Substitutions in a minibinder for a Caldivirga phosphatase

The target is a dual specificity protein phosphatase from Caldivirga, or possibly one domain of it: MNCPYWVIKGKLAGSCAPRGVKDIEAWGRMGIKAVVSLIEEFEFNEIGFPFNNYVDALRRFNIRLLYSPTKDGESPPLDEFMAILRWIDERIHENEPVLVHCNAGVGRSPTVIIGYLMYKGYSLKEAYRFVSNVNDKVSLSFTQALALEELEKLISRRSLVL

The starting binder has 81 residues: KKKRRKKLTKEERKKYRRFRKLFLRYLKKFKKKGKGKNHPIYQLLLQMLKEFDKPPGPDEYEKLLKGLKGINANFLFEDLN

Co-folded model of the target and the binder:
Amino acid sequence: MNCPYWVIKGKLAGSCAPRGVKDIEAWGRMGIKAVVSLIEEFEFNEIGFPFNNYVDALRRFNIRLLYSPTKDGESPPLDEFMAILRWIDERIHENEPVLVHCNAGVGRSPTVIIGYLMYKGYSLKEAYRFVSNVNDKVSLSFTQALALEELEKLISRRSLVL
Amino acid sequence: KKKRRKKLTKEERKKYRRFRKLFLRYLKKFKKKGKGKNHPIYQLLLQMLKEFDKPPGPDEYEKLLKGLKGINANFLFEDLN
Repeated sequence: MNCPYWVIKGKLAGSCAPRGVKDIEAWGRMGIKAVVSLIEEFEFNEIGFPFNNYVDALRRFNIRLLYSPTKDGESPPLDEFMAILRWIDERIHENEPVLVHCNAGVGRSPTVIIGYLMYKGYSLKEAYRFVSNVNDKVSLSFTQALALEELEKLISRRSLVL
Repeated sequence: KKKRRKKLTKEERKKYRRFRKLFLRYLKKFKKKGKGKNHPIYQLLLQMLKEFDKPPGPDEYEKLLKGLKGINANFLFEDLN
């Protein structure tokens, strides 16, 4: 897959980790106004783009940040996961396109993006298929798969209450 | 070390049981399709269910989690033909 890539054109993108300020500038040029970052601080150091420099670059280009550091091969806890999905939805309703990234762009970021599509009404299988059609490198762990199934149950209960 | 010196936390035991339920559910689903007896995915699910038969000690649990992270779970959401 290419990094970044549109999942919902002009609204929602996925990506691998940015390698420097030029990548953040490119996000700005494609219209990104908000970012969910899922990598841990040590991962920023490993790629040579320290967290403070990353934050400064986002600020320079007027891009909002939701920072949700998540261990590789895992997902955010369910309450945090739901909060991320609400934030993404709010940004998109305010006409601020959102990019969700992790390190390689194949596990943590697709997990959150699949979760968002479920939040918007897709079944888990439909959401998985949709993301896999635009990202041929998707590689979910069993922990991430379990989180998505539990999220599907939570979303279903929320719909019944509403 | 052959004896259990420490125990899993309550949260770790809960996660362990959730994995067991996940593999059991997908094993039943695969069995229902009728084509899966010798299929590599069926054998993988059966083997993983056996690994979750008893709670491991903390060191064994961490190794199991590392191993699970290395396995692509995409097949859980794909059609099995």

The target's site includes a helical patch with Leu124, Lys125, Tyr128 and Arg129, another running from Phe142 to Glu150, and loops at Gly73–Glu74 and Val138–Ser141. All structures and outcomes here are model predictions, and experiments might disagree. Every substitution is in the binder, and residue numbers above 81 always belong to the target. Each mutant is built on and compared with the incumbent, the best design so far.

We begin with tyrosine in place of Lys69, which touches target Asp72 and Gly73, and phenylalanine in place of both Ala73 and Asn74, loop residues that hydrogen-bond to the target's backbone around Leu140. There is reason to expect much weaker binding. No reliable pose emerges; the rings may crowd a close-fitting loop, and Asn74's polar side chain is gone.

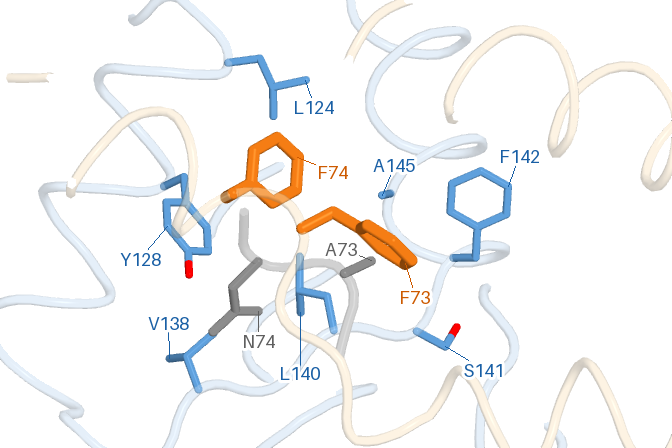
Phenylalanine at binder positions 73 and 74 near target Tyr128, Leu140 and Phe142, with old side chains gray, new ones orange and target residues blue. In every panel, a dashed line is a polar contact in that particular model; the description keeps to bonds found in a majority of the models.

Next come leucine in place of Phe19, tyrosine in place of Phe23 and alanine in place of Phe77. The first two pack on Phe142, while Phe77 lies against Leu124, Tyr128, Leu140 and Ala145. Predicted affinity is far lower. The binder's placement becomes uncertain, plausibly because alanine leaves Phe77's hydrophobic berth empty.

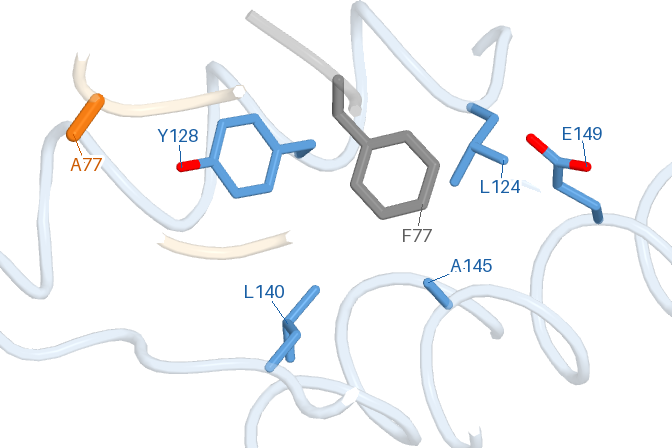
Alanine in place of Phe77, laid onto the earlier pose, near target Leu124, Tyr128 and Leu140.

Another mutant has glutamine in place of Arg18, which salt-bridges Glu150; isoleucine in place of Phe19, which covers Phe142, Thr143 and Leu146; and phenylalanine in place of Glu78, which hydrogen-bonds to Tyr128. Its modelled binding is much weaker than the incumbent's. Gln18 hydrogen-bonds to Glu150, but Ile19 reaches only Leu146, Phe78 merely grazes Tyr128, and Lys15 loses its salt bridge to target Glu74. These losses may add up.

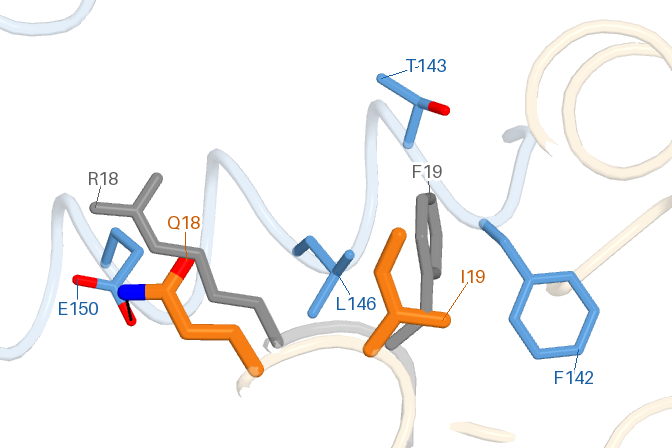
Glutamine and isoleucine at binder positions 18 and 19, near target Phe142, Leu146 and Glu150.

Now arginine goes in place of Leu22, isoleucine in place of Leu68 and valine in place of Ala73. Leu22 only brushes the target, while the other two pack on Phe142. Against the incumbent, this mutant likely loses heavily. No dependable pose is found, perhaps because a charge meets a greasy surface or valine crowds the loop.

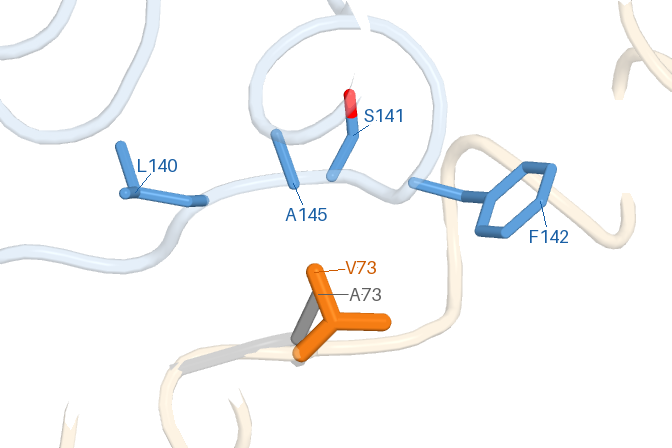
Valine in place of Ala73, near target Leu140, Ser141 and Phe142.

Consider serine in place of Asn72, which skims the target around Ser139; leucine in place of the well-packed Phe77; and methionine in place of Asp79, which salt-bridges Lys125 and Arg129. Computed affinity is sharply lowered. Ser72 remains marginal, Leu77 misses Ala145, and Met79 has no lasting contact. Lost charge pairing and thinner packing are both plausible causes.

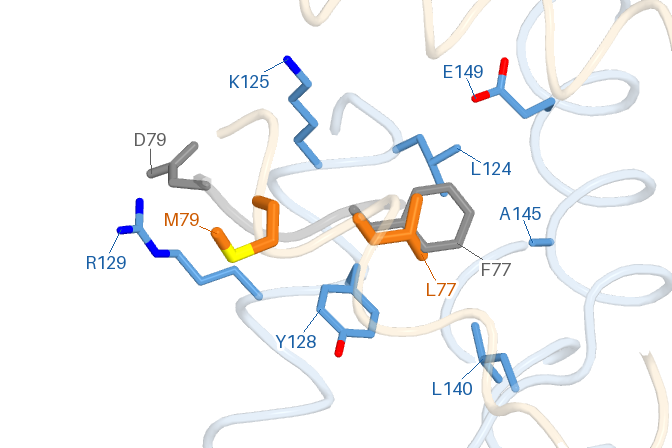
Leucine and methionine at binder positions 77 and 79, near target Leu124, Lys125, Tyr128 and Arg129.

In the first helix, leucine goes in place of Phe19 and histidine in place of Phe23, both neighbors of Phe142, with phenylalanine in place of Tyr26, which hydrogen-bonds to Glu149. With these included, the binder is predicted to underperform badly. All three new residues touch Phe142, but the Glu149 bond and position 19's contact with Thr143 vanish. Reaching Phe142 is apparently not enough.

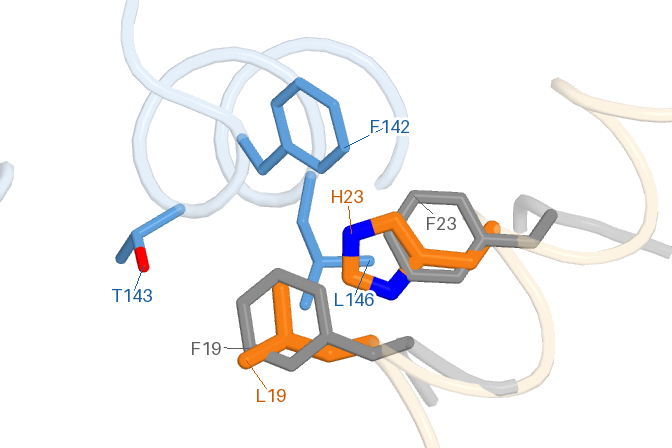
Leucine and histidine at binder positions 19 and 23, near target Phe142, Thr143 and Leu146.

The next mutant puts tryptophan in place of Arg18, phenylalanine in place of Arg25 and leucine in place of Lys29. The arginines pair with Glu150 and Glu149, while Lys29 sits near the like-charged Lys125. We can expect weaker binding. Trp18 packs on Leu146 and Glu149, the other two make no stable contact, and Tyr26 and Lys15 lose their polar partners. Hydrophobic groups seem poor partners for this acidic edge.

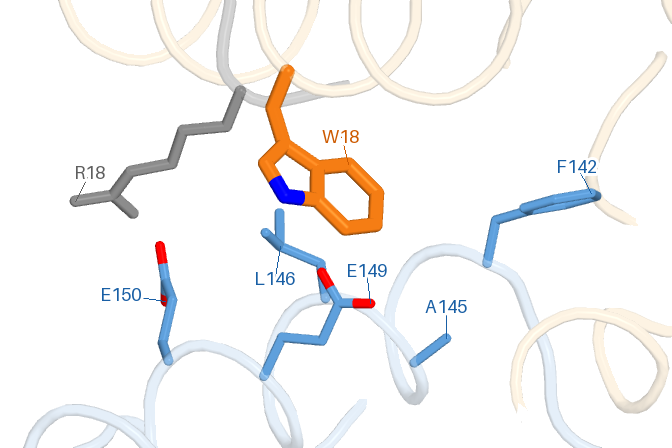
Tryptophan in place of Arg18, near target Leu146, Glu149 and Glu150.

Take phenylalanine in place of the lightly touching Leu22, alanine in place of Leu68, which packs on Phe142, and serine in place of Lys69, which touches target Asp72 and Gly73. Predicted affinity is higher, and this mutant becomes the incumbent. Phe22 spreads over Phe142, Ala145, Leu146 and Glu149. Ala68's backbone hydrogen-bonds to Phe142 and Thr143, Ser69 bonds to Thr143, and Leu44 reaches Phe142, though Lys15's salt bridge goes. Smaller residues may let the third helix approach while the ring fills a gap, but the credit cannot be divided.

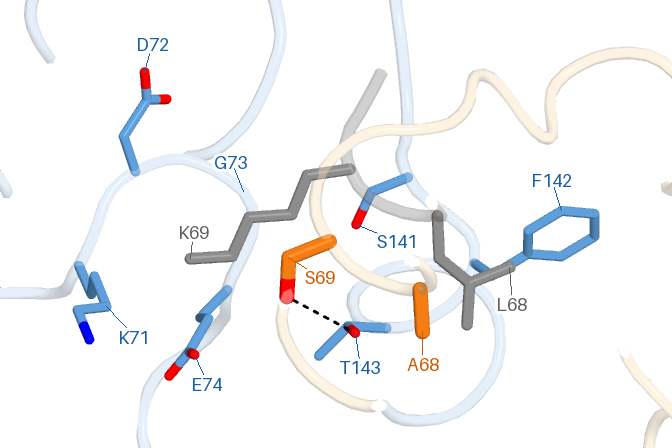
Alanine and serine at binder positions 68 and 69, near target Gly73, Phe142 and Thr143.

Then come serine in place of Thr9, which has no regular target contact; glutamine in place of Arg18, Glu150's partner; and leucine in place of Met48, which packs on Phe142. Binding is modelled as weaker than the incumbent's. Gln18 hydrogen-bonds to Glu150 and packs on Leu146, Ser9 stays uninvolved, and Leu48 loses Phe142. Methionine's longer reach may matter.

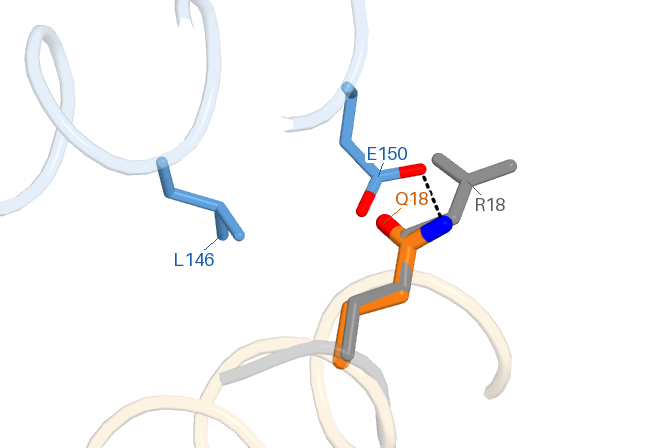
Glutamine in place of Arg18, near target Leu146 and Glu150.

Glutamate goes in place of Arg25, which salt-bridges Glu149 and lies near Lys153. Against the incumbent, it likely loses by a wide margin. Glu25 finds no steady partner, suggesting that Glu149 calls for a positive charge here despite the nearby lysine.

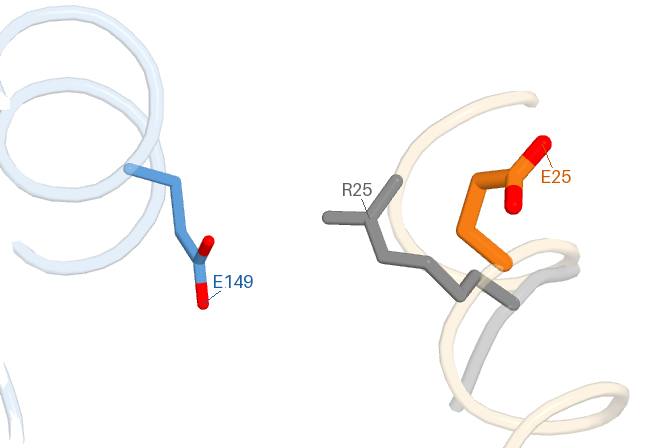
Glutamate in place of Arg25, near target Glu149.

Consider serine in place of Ala68, whose backbone bonds to Phe142 and Thr143. Predicted affinity falls steeply. Ser68 loses those bonds, Phe22 and Leu44 leave Phe142, and Ser69 leaves target Gly73. The binder seems to shift, perhaps because a hydroxyl is unwelcome in this nonpolar spot.

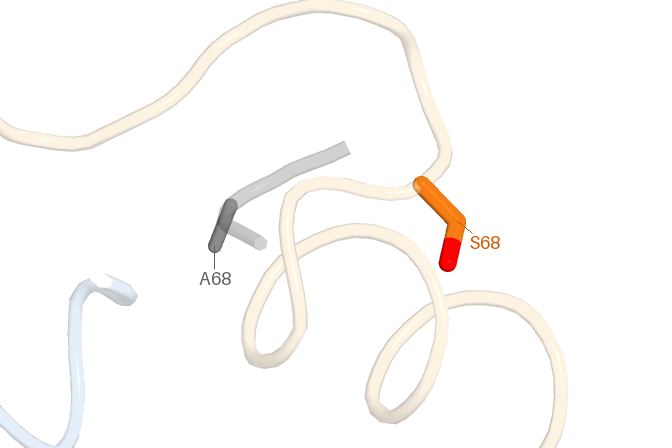
Serine in place of Ala68, with the old binder laid onto the new pose and no target residue close enough to draw.

Another mutant has glutamate in place of Arg18, asparagine in place of Leu45 and glycine in place of Asn72. The originals meet Glu150, Phe142 and Ser139, respectively. So altered, the binder is expected to trail the incumbent by far. Glu18 faces Glu150's like charge, Asn45 disengages, Gly72 loses the hydrogen bond, and Tyr26 lets go of Glu149. Repulsion and lost packing could both contribute.

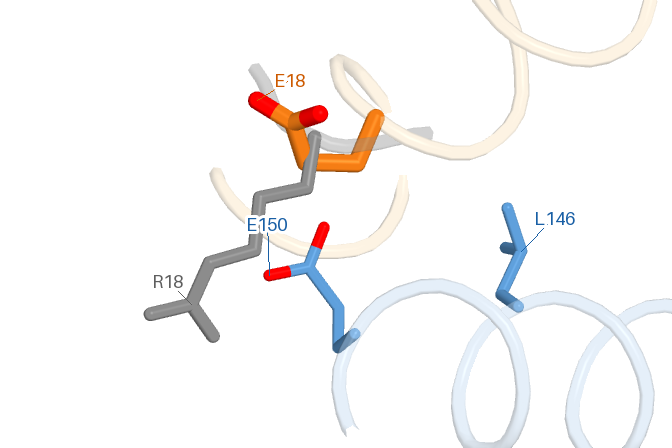
Glutamate in place of Arg18, near target Leu146 and Glu150.

Phenylalanine goes in place of Leu76, which packs on Phe142. There is reason to expect a large loss of binding. Phe76 still touches Phe142, but Leu44 no longer does, Ala68's bonding to Thr143 thins, and Ala73 leaves Ser141. The larger ring probably displaces its neighbors.

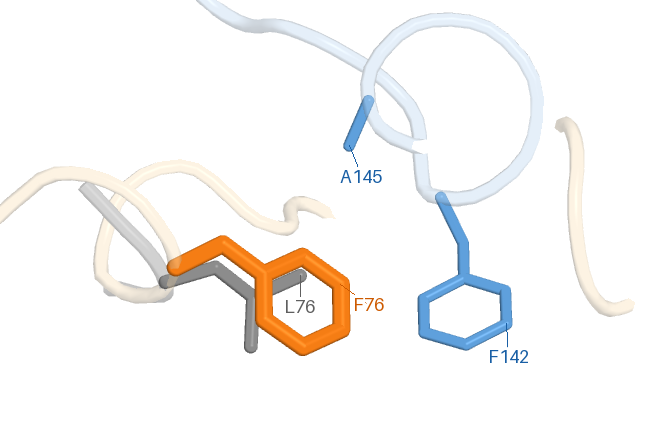
Phenylalanine in place of Leu76, near target Phe142 and Ala145.

Next is tyrosine in place of Asn72, which hydrogen-bonds to Ser139. Computed affinity is far lower. The model cannot place this mutant with confidence; the loop may have no room for a ring.

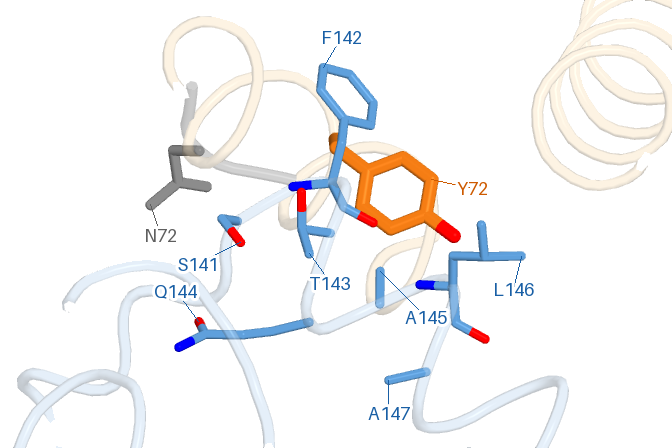
Tyrosine in place of Asn72, laid onto the earlier pose, near target Ser141, Phe142 and Thr143.

Threonine goes in place of Ile71, which packs on Phe142 and shares a backbone hydrogen bond with it. Modelled binding is stronger than the incumbent's, so this substitution is carried forward. Thr71 keeps the same contacts, and Ala68's bonding to Thr143 actually thins. The contacts do not explain the gain.

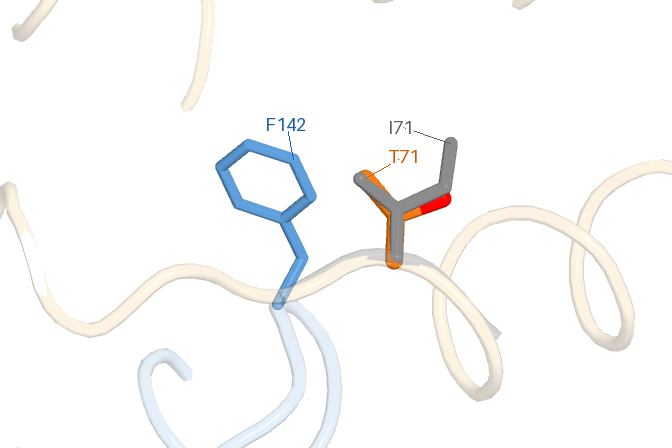
Threonine in place of Ile71, near target Phe142.

Now phenylalanine goes in place of Tyr26, which packs on and hydrogen-bonds to Glu149. Against the incumbent, it likely loses. Phe26 keeps the packing without the bond, and Phe22 slips off Phe142. The hydroxyl probably helps position this helix.

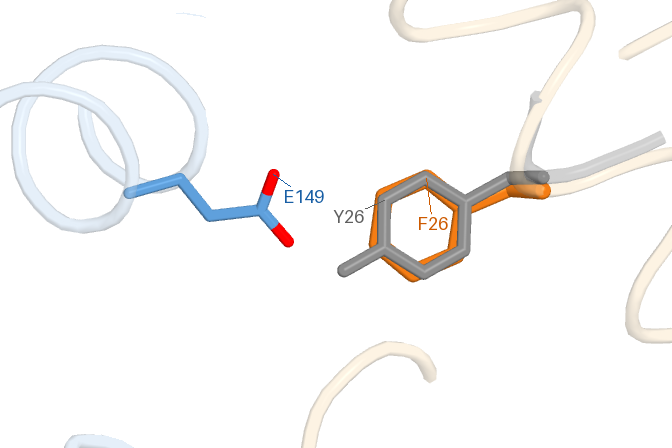
Phenylalanine in place of Tyr26, near target Glu149.

Consider arginine in place of Glu11, which has no steady target contact; glutamine in place of Arg18, which salt-bridges Glu150; and phenylalanine in place of Leu65, which brushes target Glu74 and Thr143. Predicted affinity is raised, and this mutant takes over. Arg11 stays uninvolved, Gln18 grazes Leu146 and Glu150, and Phe65 grazes Thr143. These contacts offer no explanation, but the Glu150 salt bridge appears dispensable here.

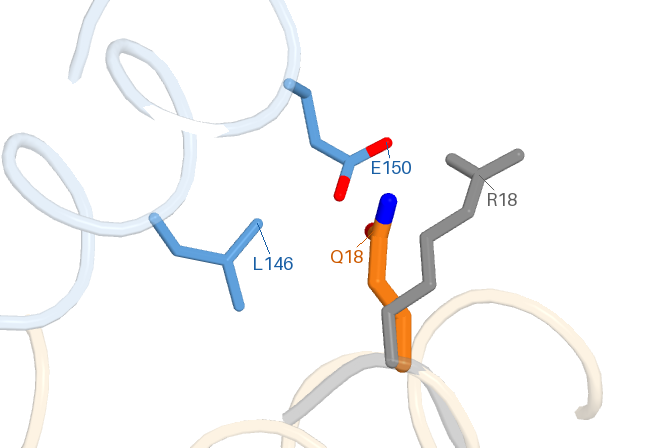
Glutamine in place of Arg18, with target Leu146 and Glu150.

That mutant is the best overall, with a confidently modelled interface and predicted binding far stronger than at the start. It carries Arg11, Gln18, Phe22, Phe65, Ala68, Ser69 and Thr71: KKKRRKKLTKRERKKYRQFRKFFLRYLKKFKKKGKGKNHPIYQLLLQMLKEFDKPPGPDEYEKLFKGASGTNANFLFEDLN

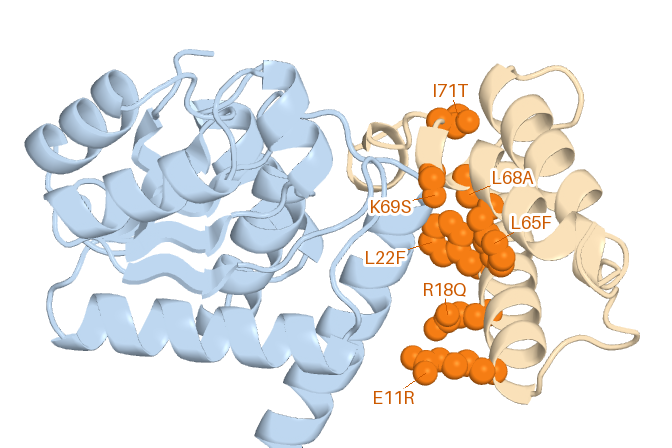
The final complex, target pale blue and binder pale orange, with side chains that differ from the start as orange spheres.

The predictions favor a hydrophobic collar around target Phe142 and Leu146, built from the binder's Phe19, Phe22, Phe23, Leu44, Leu45, Met48, Phe75 and Leu76, with Phe77 resting between Leu124, Tyr128 and Leu140. They favor compact residues where the backbones meet: Ala68, Ser69, Thr71 and Ala73. At the rim they favor matched polar partners: Arg25 and Tyr26 for Glu149, Asn72 for Ser139, Asn74 and Glu78 for Tyr128, and Asp79 for Arg129.

The clearest things to avoid, each tested alone, are glutamate at binder position 25, phenylalanine at 26 or 76, serine at 68 and tyrosine at 72. The predictions also disfavor shrinking Phe19 or Phe77 and enlarging Ala73, though that evidence comes only from combined substitutions.